Nanobody design against a DUF1840 domain-containing protein from Burkholderiaceae

Target, the DUF1840 protein (possibly one domain of it): MIHQFQTKNAAPVIMLDDLTHRIFNAIGRPFENQGIFLPEQIPGYIERLQAAINAEQNSATSSSASDDDDQSAGLSPLGRRAYPFLELLRRAQESQEPVIWGT

Starting nanobody, numbered sequentially rather than by an antibody scheme: QVQLVESGGGLVQPGGSLRLSCAASGRSFSNYSTNWVRQPPGKGLEWVSGIGPGGDETTYADSVEGRFTIIRDNDKKMVYLQMTSLKTEDTAVYYCAKGLSAGGDGAGFYEGQGTQVTVSS

In silico complex, binder last:
């Protein structure tokens, strides 16, 4: 199932269930099929998502056979997959707008 | 701006074959994974198949594995979905999407008009 996330004056972001659940787990928010991030919540969610990306990067470097794969130079799988969603959150933060989904 | 244009859909009988095409415009195509997603009538979008930028990483949904093949031609900026042994449940509008992951679990899809596939007697 694909979920669509929106904020005013920005392009929507589409994500599959697996990525959506991983992001919501990382930010400490239970996922429901519809909801809202209030503008005051968004800075905390950005920090938590970035921290999870950083933590996965450190773990992958330690536990992978190698991060010798040049195209993934320092980026975690979560970081690469989540980048458009993180950008959406940053745009919403800058505009002080909510993020909505499931409408 | 980058846009993906789908084509090659049509009406086929069960057990038939069809090849979908995804033509990219813009220069970023070869740097990103490309995925097929579909929307069956009255349902949400579901992921079908993905291919990495180099063409070596291919993934398939369980429901299509063994029947569908995803192929990439970076010189022509094309991705194809070769479909065989088609079933009525494969009836959907098919979209190609640009993602950062070959597994189809990336974000940042581009929306096209899609191409209709109808599998019916």
């Amino acid at each position: 199932m694909i979920h669509q996330f929106q904020t005013k004056n920005a392009a929507p972001v589409i994500m599959l269930d697996d990525l959506t659940h991983r992001i919501f787990n990382a930010i400490g928010r239970p996922f429901e099929n519809q909801g809202i991030f209030l503008p005051e919540q968004i800075p905390g969610y950005i920090e938590r998502l970035q921290a999870a990306i950083n933590a996965e990067q450190n773990s992958a470097t330690s536990s992978s056979a190698s991060d010798d794969d040049d195209q993934s130079a320092g980026l975690s799988p979560l970081g690469r997959r989540a980048y458009p969603f993180l950008e959406l959150l940053r745009r919403a933060q800058e505009s002080q707008e909510p993020v909505i989904w499931g409408t | 701006q980058v846009q993906l244009v789908e084509s090659g859909g049509g009406l086929v009988q069960p057990g038939g074959s069809l090849r979908l095409s995804c033509a990219a415009s813009g220069r970023s195509f070869s740097n990103y994974s490309t995925n097929w997603v579909r929307q069956p009538p009255g349902k949400g979008l579901e992921w079908v198949s993905g291919i990495g930028p180099g063409g070596d990483e291919t993934t398939y949904a369980d429901s299509v594995e063994g029947r569908f093949t995803i192929i990439r031609d970076n010189d022509k900026k094309m991705v194809y979905l070769q479909m065989t042994s088609l079933k009525t449940e494969d009836t959907a509008v098919y979209y190609c999407a640009k993602g950062l992951s070959a597994g189809g679990d990336g974000a940042g899809f581009y929306e096209g008009q899609g191409t209709q596939v109808t599998v019916s007697s």

All structures and binding outcomes described here were predicted by computation, and none was measured.

1. G104K was predicted to be neutral. The starting nanobody could not be placed on the target with any confidence, and a long, positively charged lysine in place of glycine did not change that. There were no reliable contacts to compare, and the starting sequence remained the best design so far.

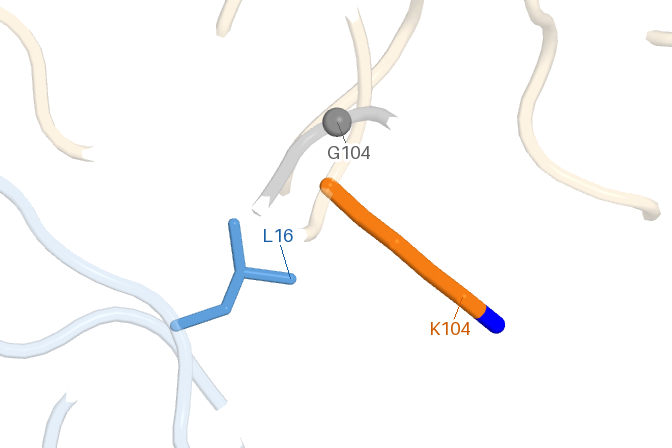
G104K near target L16, with the old side chain in gray, the new one in orange and target residues in blue. Only one of the repeated predictions is pictured each time, with dashes for its possible hydrogen bonds; a bond that most other predictions lack is treated as absent in the text.

2. G106I came out about level with the start in the prediction. Isoleucine added a branched hydrophobic side chain to the binder's long CDR3 loop, but the way the two proteins met was still uncertain. The swap was not kept.

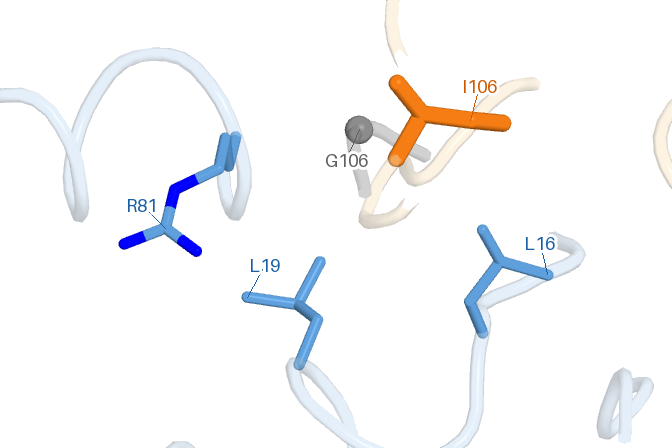
G106I with target L16, L19 and R81.

3. A107R gave a poorer predicted binder than the start. A small alanine in the same loop became a large, charged arginine. Neither version had a dependable position on the target, so contacts could not explain the decline, and alanine stayed.

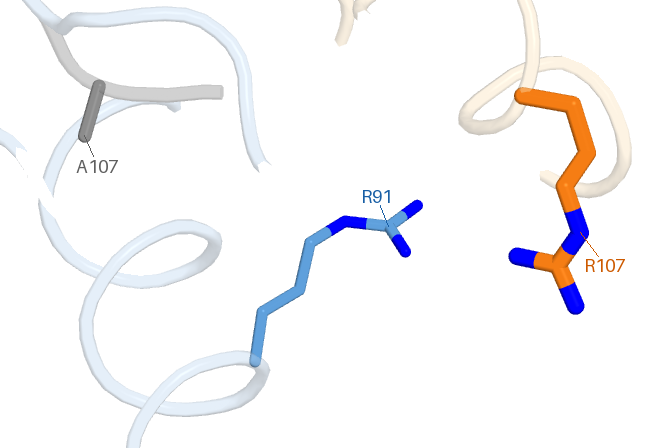
A107R with target R91, the old binder overlaid on the new pose.

4. D105S made no appreciable difference to predicted binding. Serine removed a negative charge from the loop while keeping a small polar group, and the nanobody still had no well-defined binding mode. The variant therefore said little about what aspartate might do in a formed interface, and the starting sequence was retained.

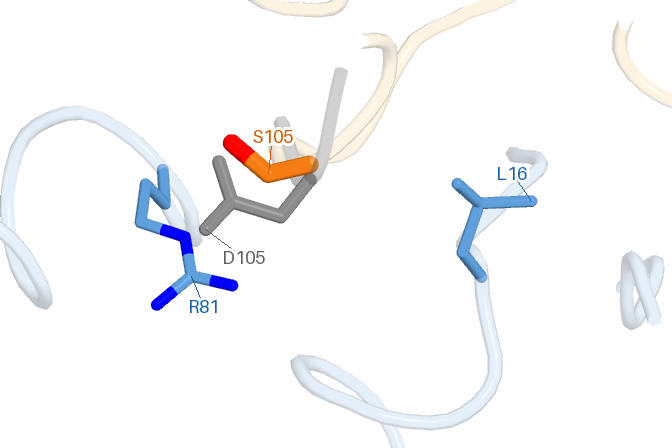
D105S with target L16 and R81.

5. F109I was predicted to bind more tightly and became the best design so far. The nanobody now took up a credible position on the target, with its I109 packed against P84 in a target helix. A compact aliphatic side chain suits the nonpolar ring of a proline and may have fitted more easily than phenylalanine, although there were no trustworthy phenylalanine contacts for comparison. The swap was carried forward.

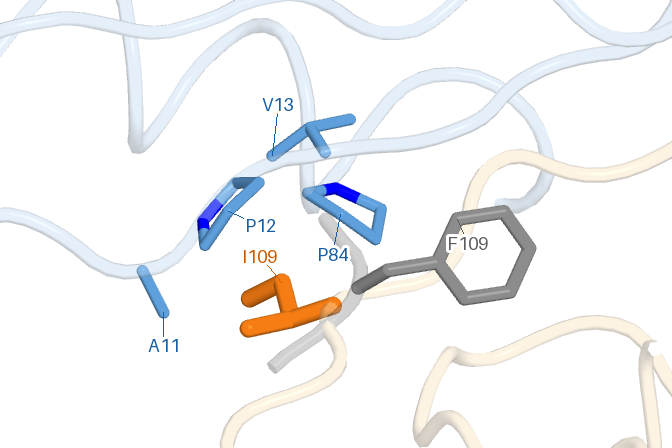
F109I with target A11, P12, V13 and P84, the old binder overlaid on the new pose.

6. A107W came out behind the F109I design in the prediction. Binder A107 had rested against target M15 and P84 while its backbone hydrogen-bonded to the backbone of target R81. With tryptophan, the complex could no longer be modelled with confidence. The two main chains lay close together here, and the large indole ring probably could not fit without disturbing them.

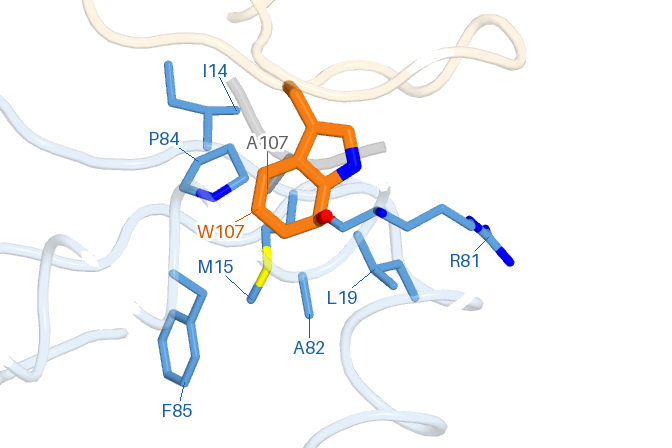
A107W among target I14, M15, L19, R81, P84 and F85.

7. G99M was neutral in the prediction and was not adopted. Glycine had only grazed target P84, whereas methionine packed against I14 on a target strand. Two binder framework residues also gained contacts, L45 with target Q4 and W47 with target I2. There seemed to be room for a flexible hydrophobic side chain, but the added packing brought no clear benefit.

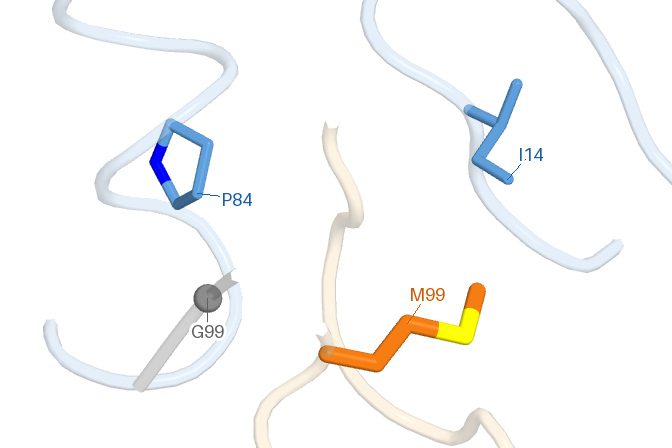
G99M with target I14 and P84.

8. A107F was predicted to bind more weakly than the best design so far. As with tryptophan, the nanobody lost its reliable placement, in which alanine had touched target M15 and P84 and made a backbone hydrogen bond to target R81. The same result from a second aromatic residue supported the inference that space at this position was tight.

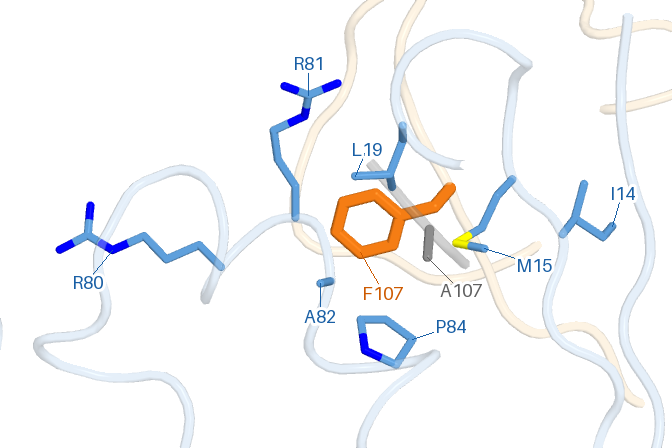
A107F among target I14, M15, L19, R80, R81 and P84.

9. G99W left predicted binding about where it was. Like methionine, tryptophan reached target I14 where glycine had only brushed target P84, and binder L45 and W47 again met target Q4 and I2. Binder L100 gained packing on target P84 but lost it on R80, and binder D105 lost its backbone hydrogen bond to target R81. The gains and losses may have cancelled, and glycine was kept.

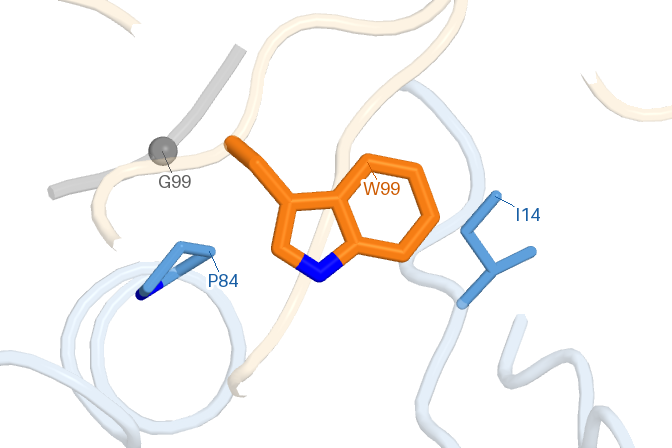
G99W with target I14 and P84.

10. A107V came out even in the prediction. Alanine's contacts with target M15, P84 and R81 gave way to packing and a backbone hydrogen bond between valine and target I14. Binder G108 lost its own backbone bond to I14, and binder I109 left target P84 and bonded to the backbone of target P12. Binder D105 exchanged its hydrogen bond to target R81 for packing on target L19. The loop appeared to accommodate the slightly larger residue by slipping along the target strand, with no net gain, so alanine stayed.

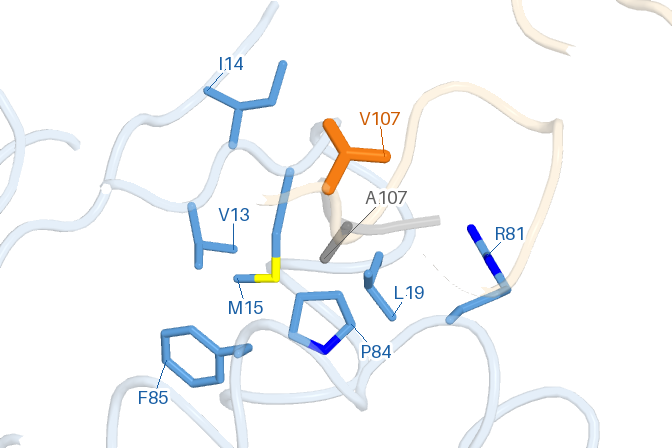
A107V among target V13, I14, M15, L19, R81 and P84.

11. I109Y was predicted to bind about as well as the best design so far. Tyrosine kept isoleucine's contact with target P84 and extended to target A11 and V13. Elsewhere, binder V37 no longer packed against target I14, nor binder Y110 against target P12. An aromatic ring could thus be accommodated here, but its wider reach seemed to come at the expense of other packing. Isoleucine was retained.

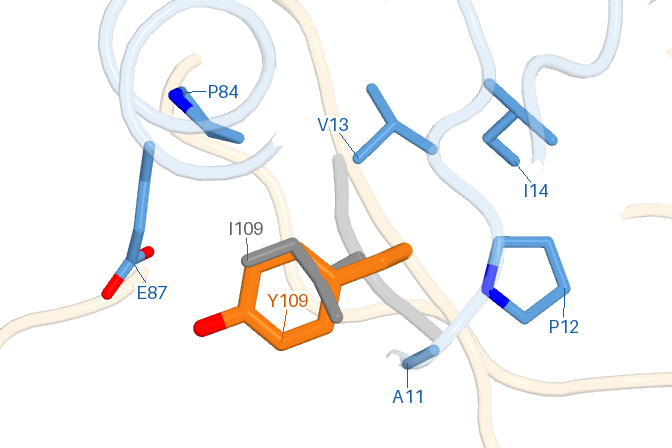
I109Y with target A11, P12, V13, I14, P84 and E87.

12. G106K was predicted to be strongly deleterious. Glycine had made only glancing contact with target I14, L19 and R81, yet with lysine no convincing complex emerged. A positive charge near target R81 could have been unfavorable, and the loop may also have needed glycine's small size or backbone freedom to lie against the target. Sparse contacts did not mean that the position was free to change.

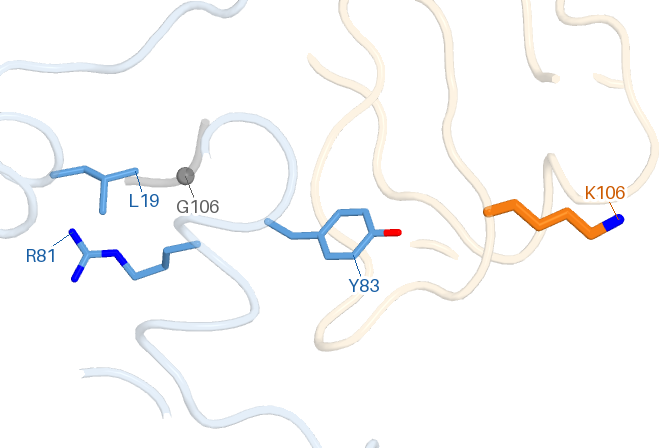
G106K with target L19, R81 and Y83, the variant overlaid on the earlier design's pose.

13. G108Y came out far ahead in the prediction. Glycine had held target I14 through a backbone-to-backbone hydrogen bond alone. Tyrosine preserved that bond and added side-chain packing against the same residue. Covering a hydrophobic side chain on the strand while keeping the main chains paired probably explained the gain, and replacing glycine may also have steadied the loop. F109I/G108Y became the best design so far.

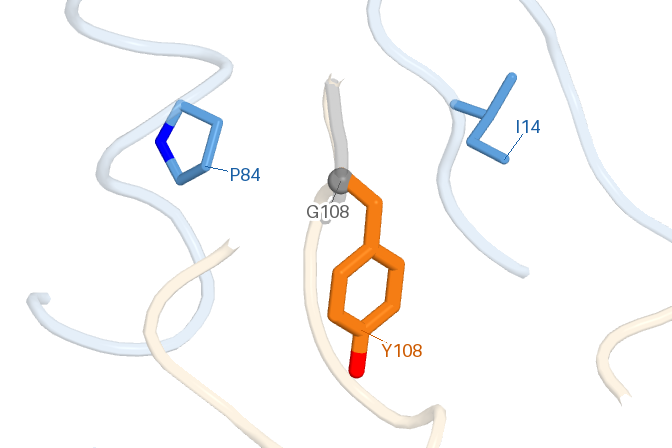
G108Y with target I14 and P84.

14. G99E was a much poorer predicted binder than F109I/G108Y. Glycine had lightly touched target P84, and with glutamate the nanobody's placement became uncertain. Methionine and tryptophan had both been tolerated here, which suggested that the trouble was a charge beside nonpolar target residues more than bulk. Those swaps were made before binder Y108 was present, however, so crowding could not be excluded.

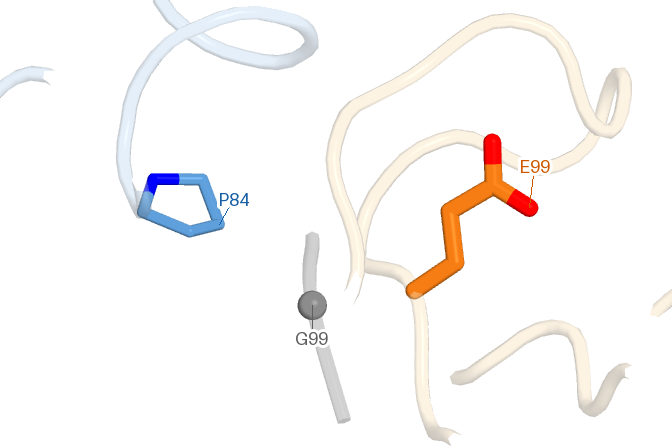
G99E with target P84.

15. G104I was predicted to bind more weakly. Isoleucine packed against target L16, which glycine had hardly reached, and binder S101 gained a contact with target R81. However, binder D105 lost its salt bridge to R81, and binder Y110 lost its backbone hydrogen bond to target P12. The branched residue probably shifted the loop, and the new packing did not appear to make up for those polar interactions. The swap was dropped.

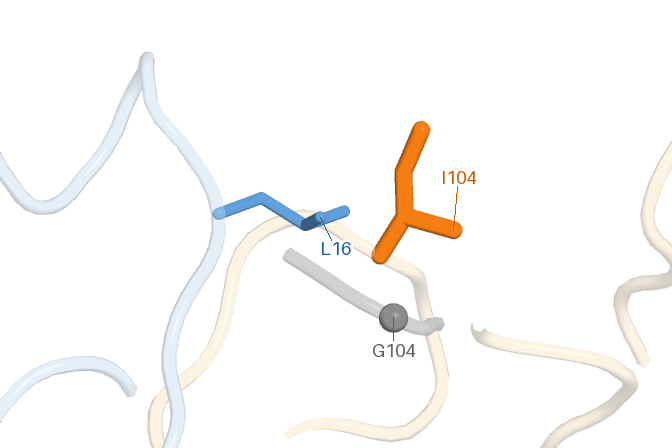
G104I with target L16.

16. G106Y fell far behind in the prediction. Glycine had skimmed target I14, M15, L16, L19 and R81, and the tyrosine variant could not be placed reliably. Since uncharged tyrosine fared much as lysine had, limited room or a need for glycine's flexibility was a likelier cause than charge alone. Isoleucine had been neutral here, but only in the starting design, which had no defined interface to lose.

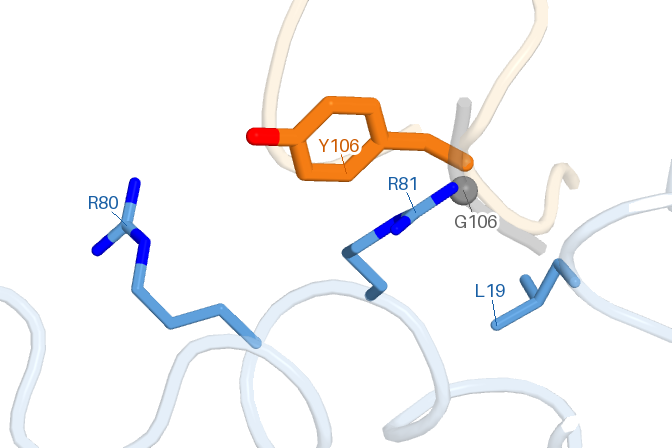
G106Y with target L19, R80 and R81.

17. L100Q was predicted to be deleterious. Leucine had packed against target S72, R80 and Y83, while glutamine kept the last two and lost S72. The aromatic ring of a tyrosine and the aliphatic stem of an arginine both offer nonpolar surface, which probably suited leucine better than a polar amide of similar size. Leucine stayed.

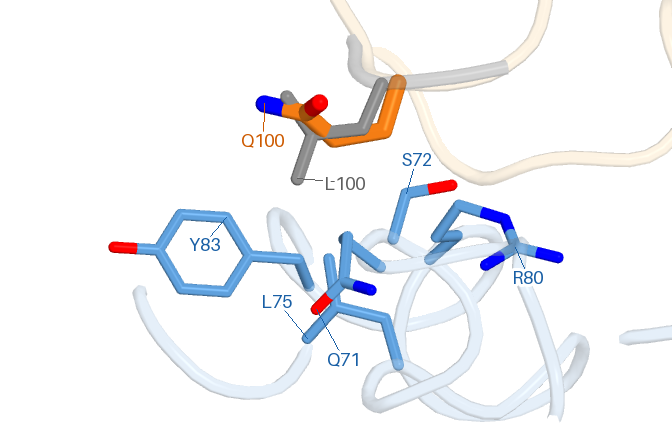
L100Q with target Q71, S72, L75, R80 and Y83.

18. N31R had essentially no effect on predicted binding. Neither asparagine nor arginine at this position in the binder's CDR1 made a consistent contact with the target. The longer, charged side chain apparently remained outside the working interface, and the swap was not carried forward.

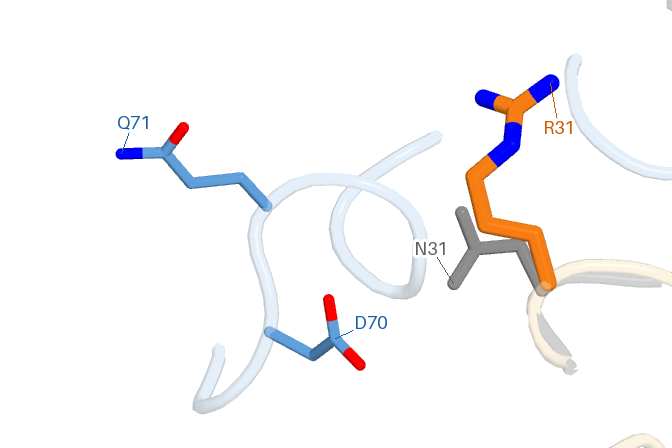
N31R with target D70 and Q71.

The best design overall was G108Y/F109I. It was a far better predicted binder than the start, and its interface was modelled with moderate confidence.

Final sequence: QVQLVESGGGLVQPGGSLRLSCAASGRSFSNYSTNWVRQPPGKGLEWVSGIGPGGDETTYADSVEGRFTIIRDNDKKMVYLQMTSLKTEDTAVYYCAKGLSAGGDGAYIYEGQGTQVTVSS

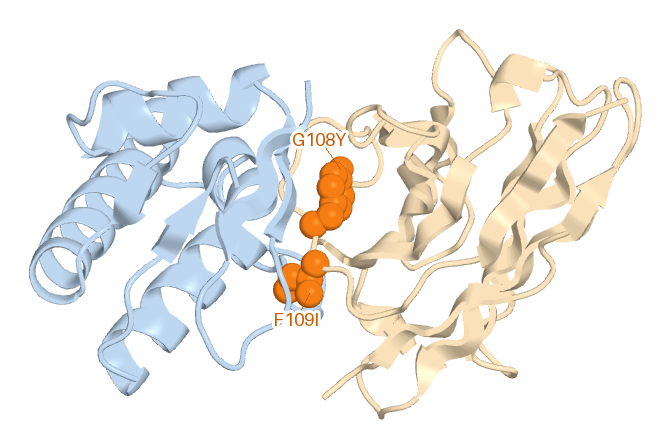
The whole final complex, with the target in pale blue, the binder in pale orange and the side chains of G108Y/F109I as orange spheres.

Against this target, the predictions favored a CDR3 that paired its backbone with the target's P12 to I14 stretch while packing against the helix that carries R80, R81, Y83 and P84. Binder positions 107 to 110 were central. Position 108 did best with a tyrosine that covered target I14 and kept the backbone bond to it. Position 109 favored a side chain able to pack on target P84, with isoleucine and tyrosine about equal and phenylalanine behind. Position 107 called for a small residue: alanine fitted against target M15 and P84 and bonded to the backbone of R81, while valine was tolerated with rearranged contacts. Binder Y110, which was never varied, packed against target Q4, P12 and I14 and hydrogen-bonded to the first two.

Around that core, the predictions favored hydrophobic leucine at binder position 100, against target S72, R80 and Y83. Binder D105 supplied a negative partner for target R81, although it was never swapped once the interface had formed. Binder V37, L45 and E111 added packing on target I14, I2 and A11, respectively.

The binder changes to avoid, by these predictions, were large residues at 107, replacement of the glycines at 104 and 106 in the docked loop, a negative charge at 99 and a polar amide at 100. Extra contacts alone were not enough, as the hydrophobic swaps at 99 and 104 showed. The largest predicted gain came from adding packing while leaving the existing hydrogen bonds in place.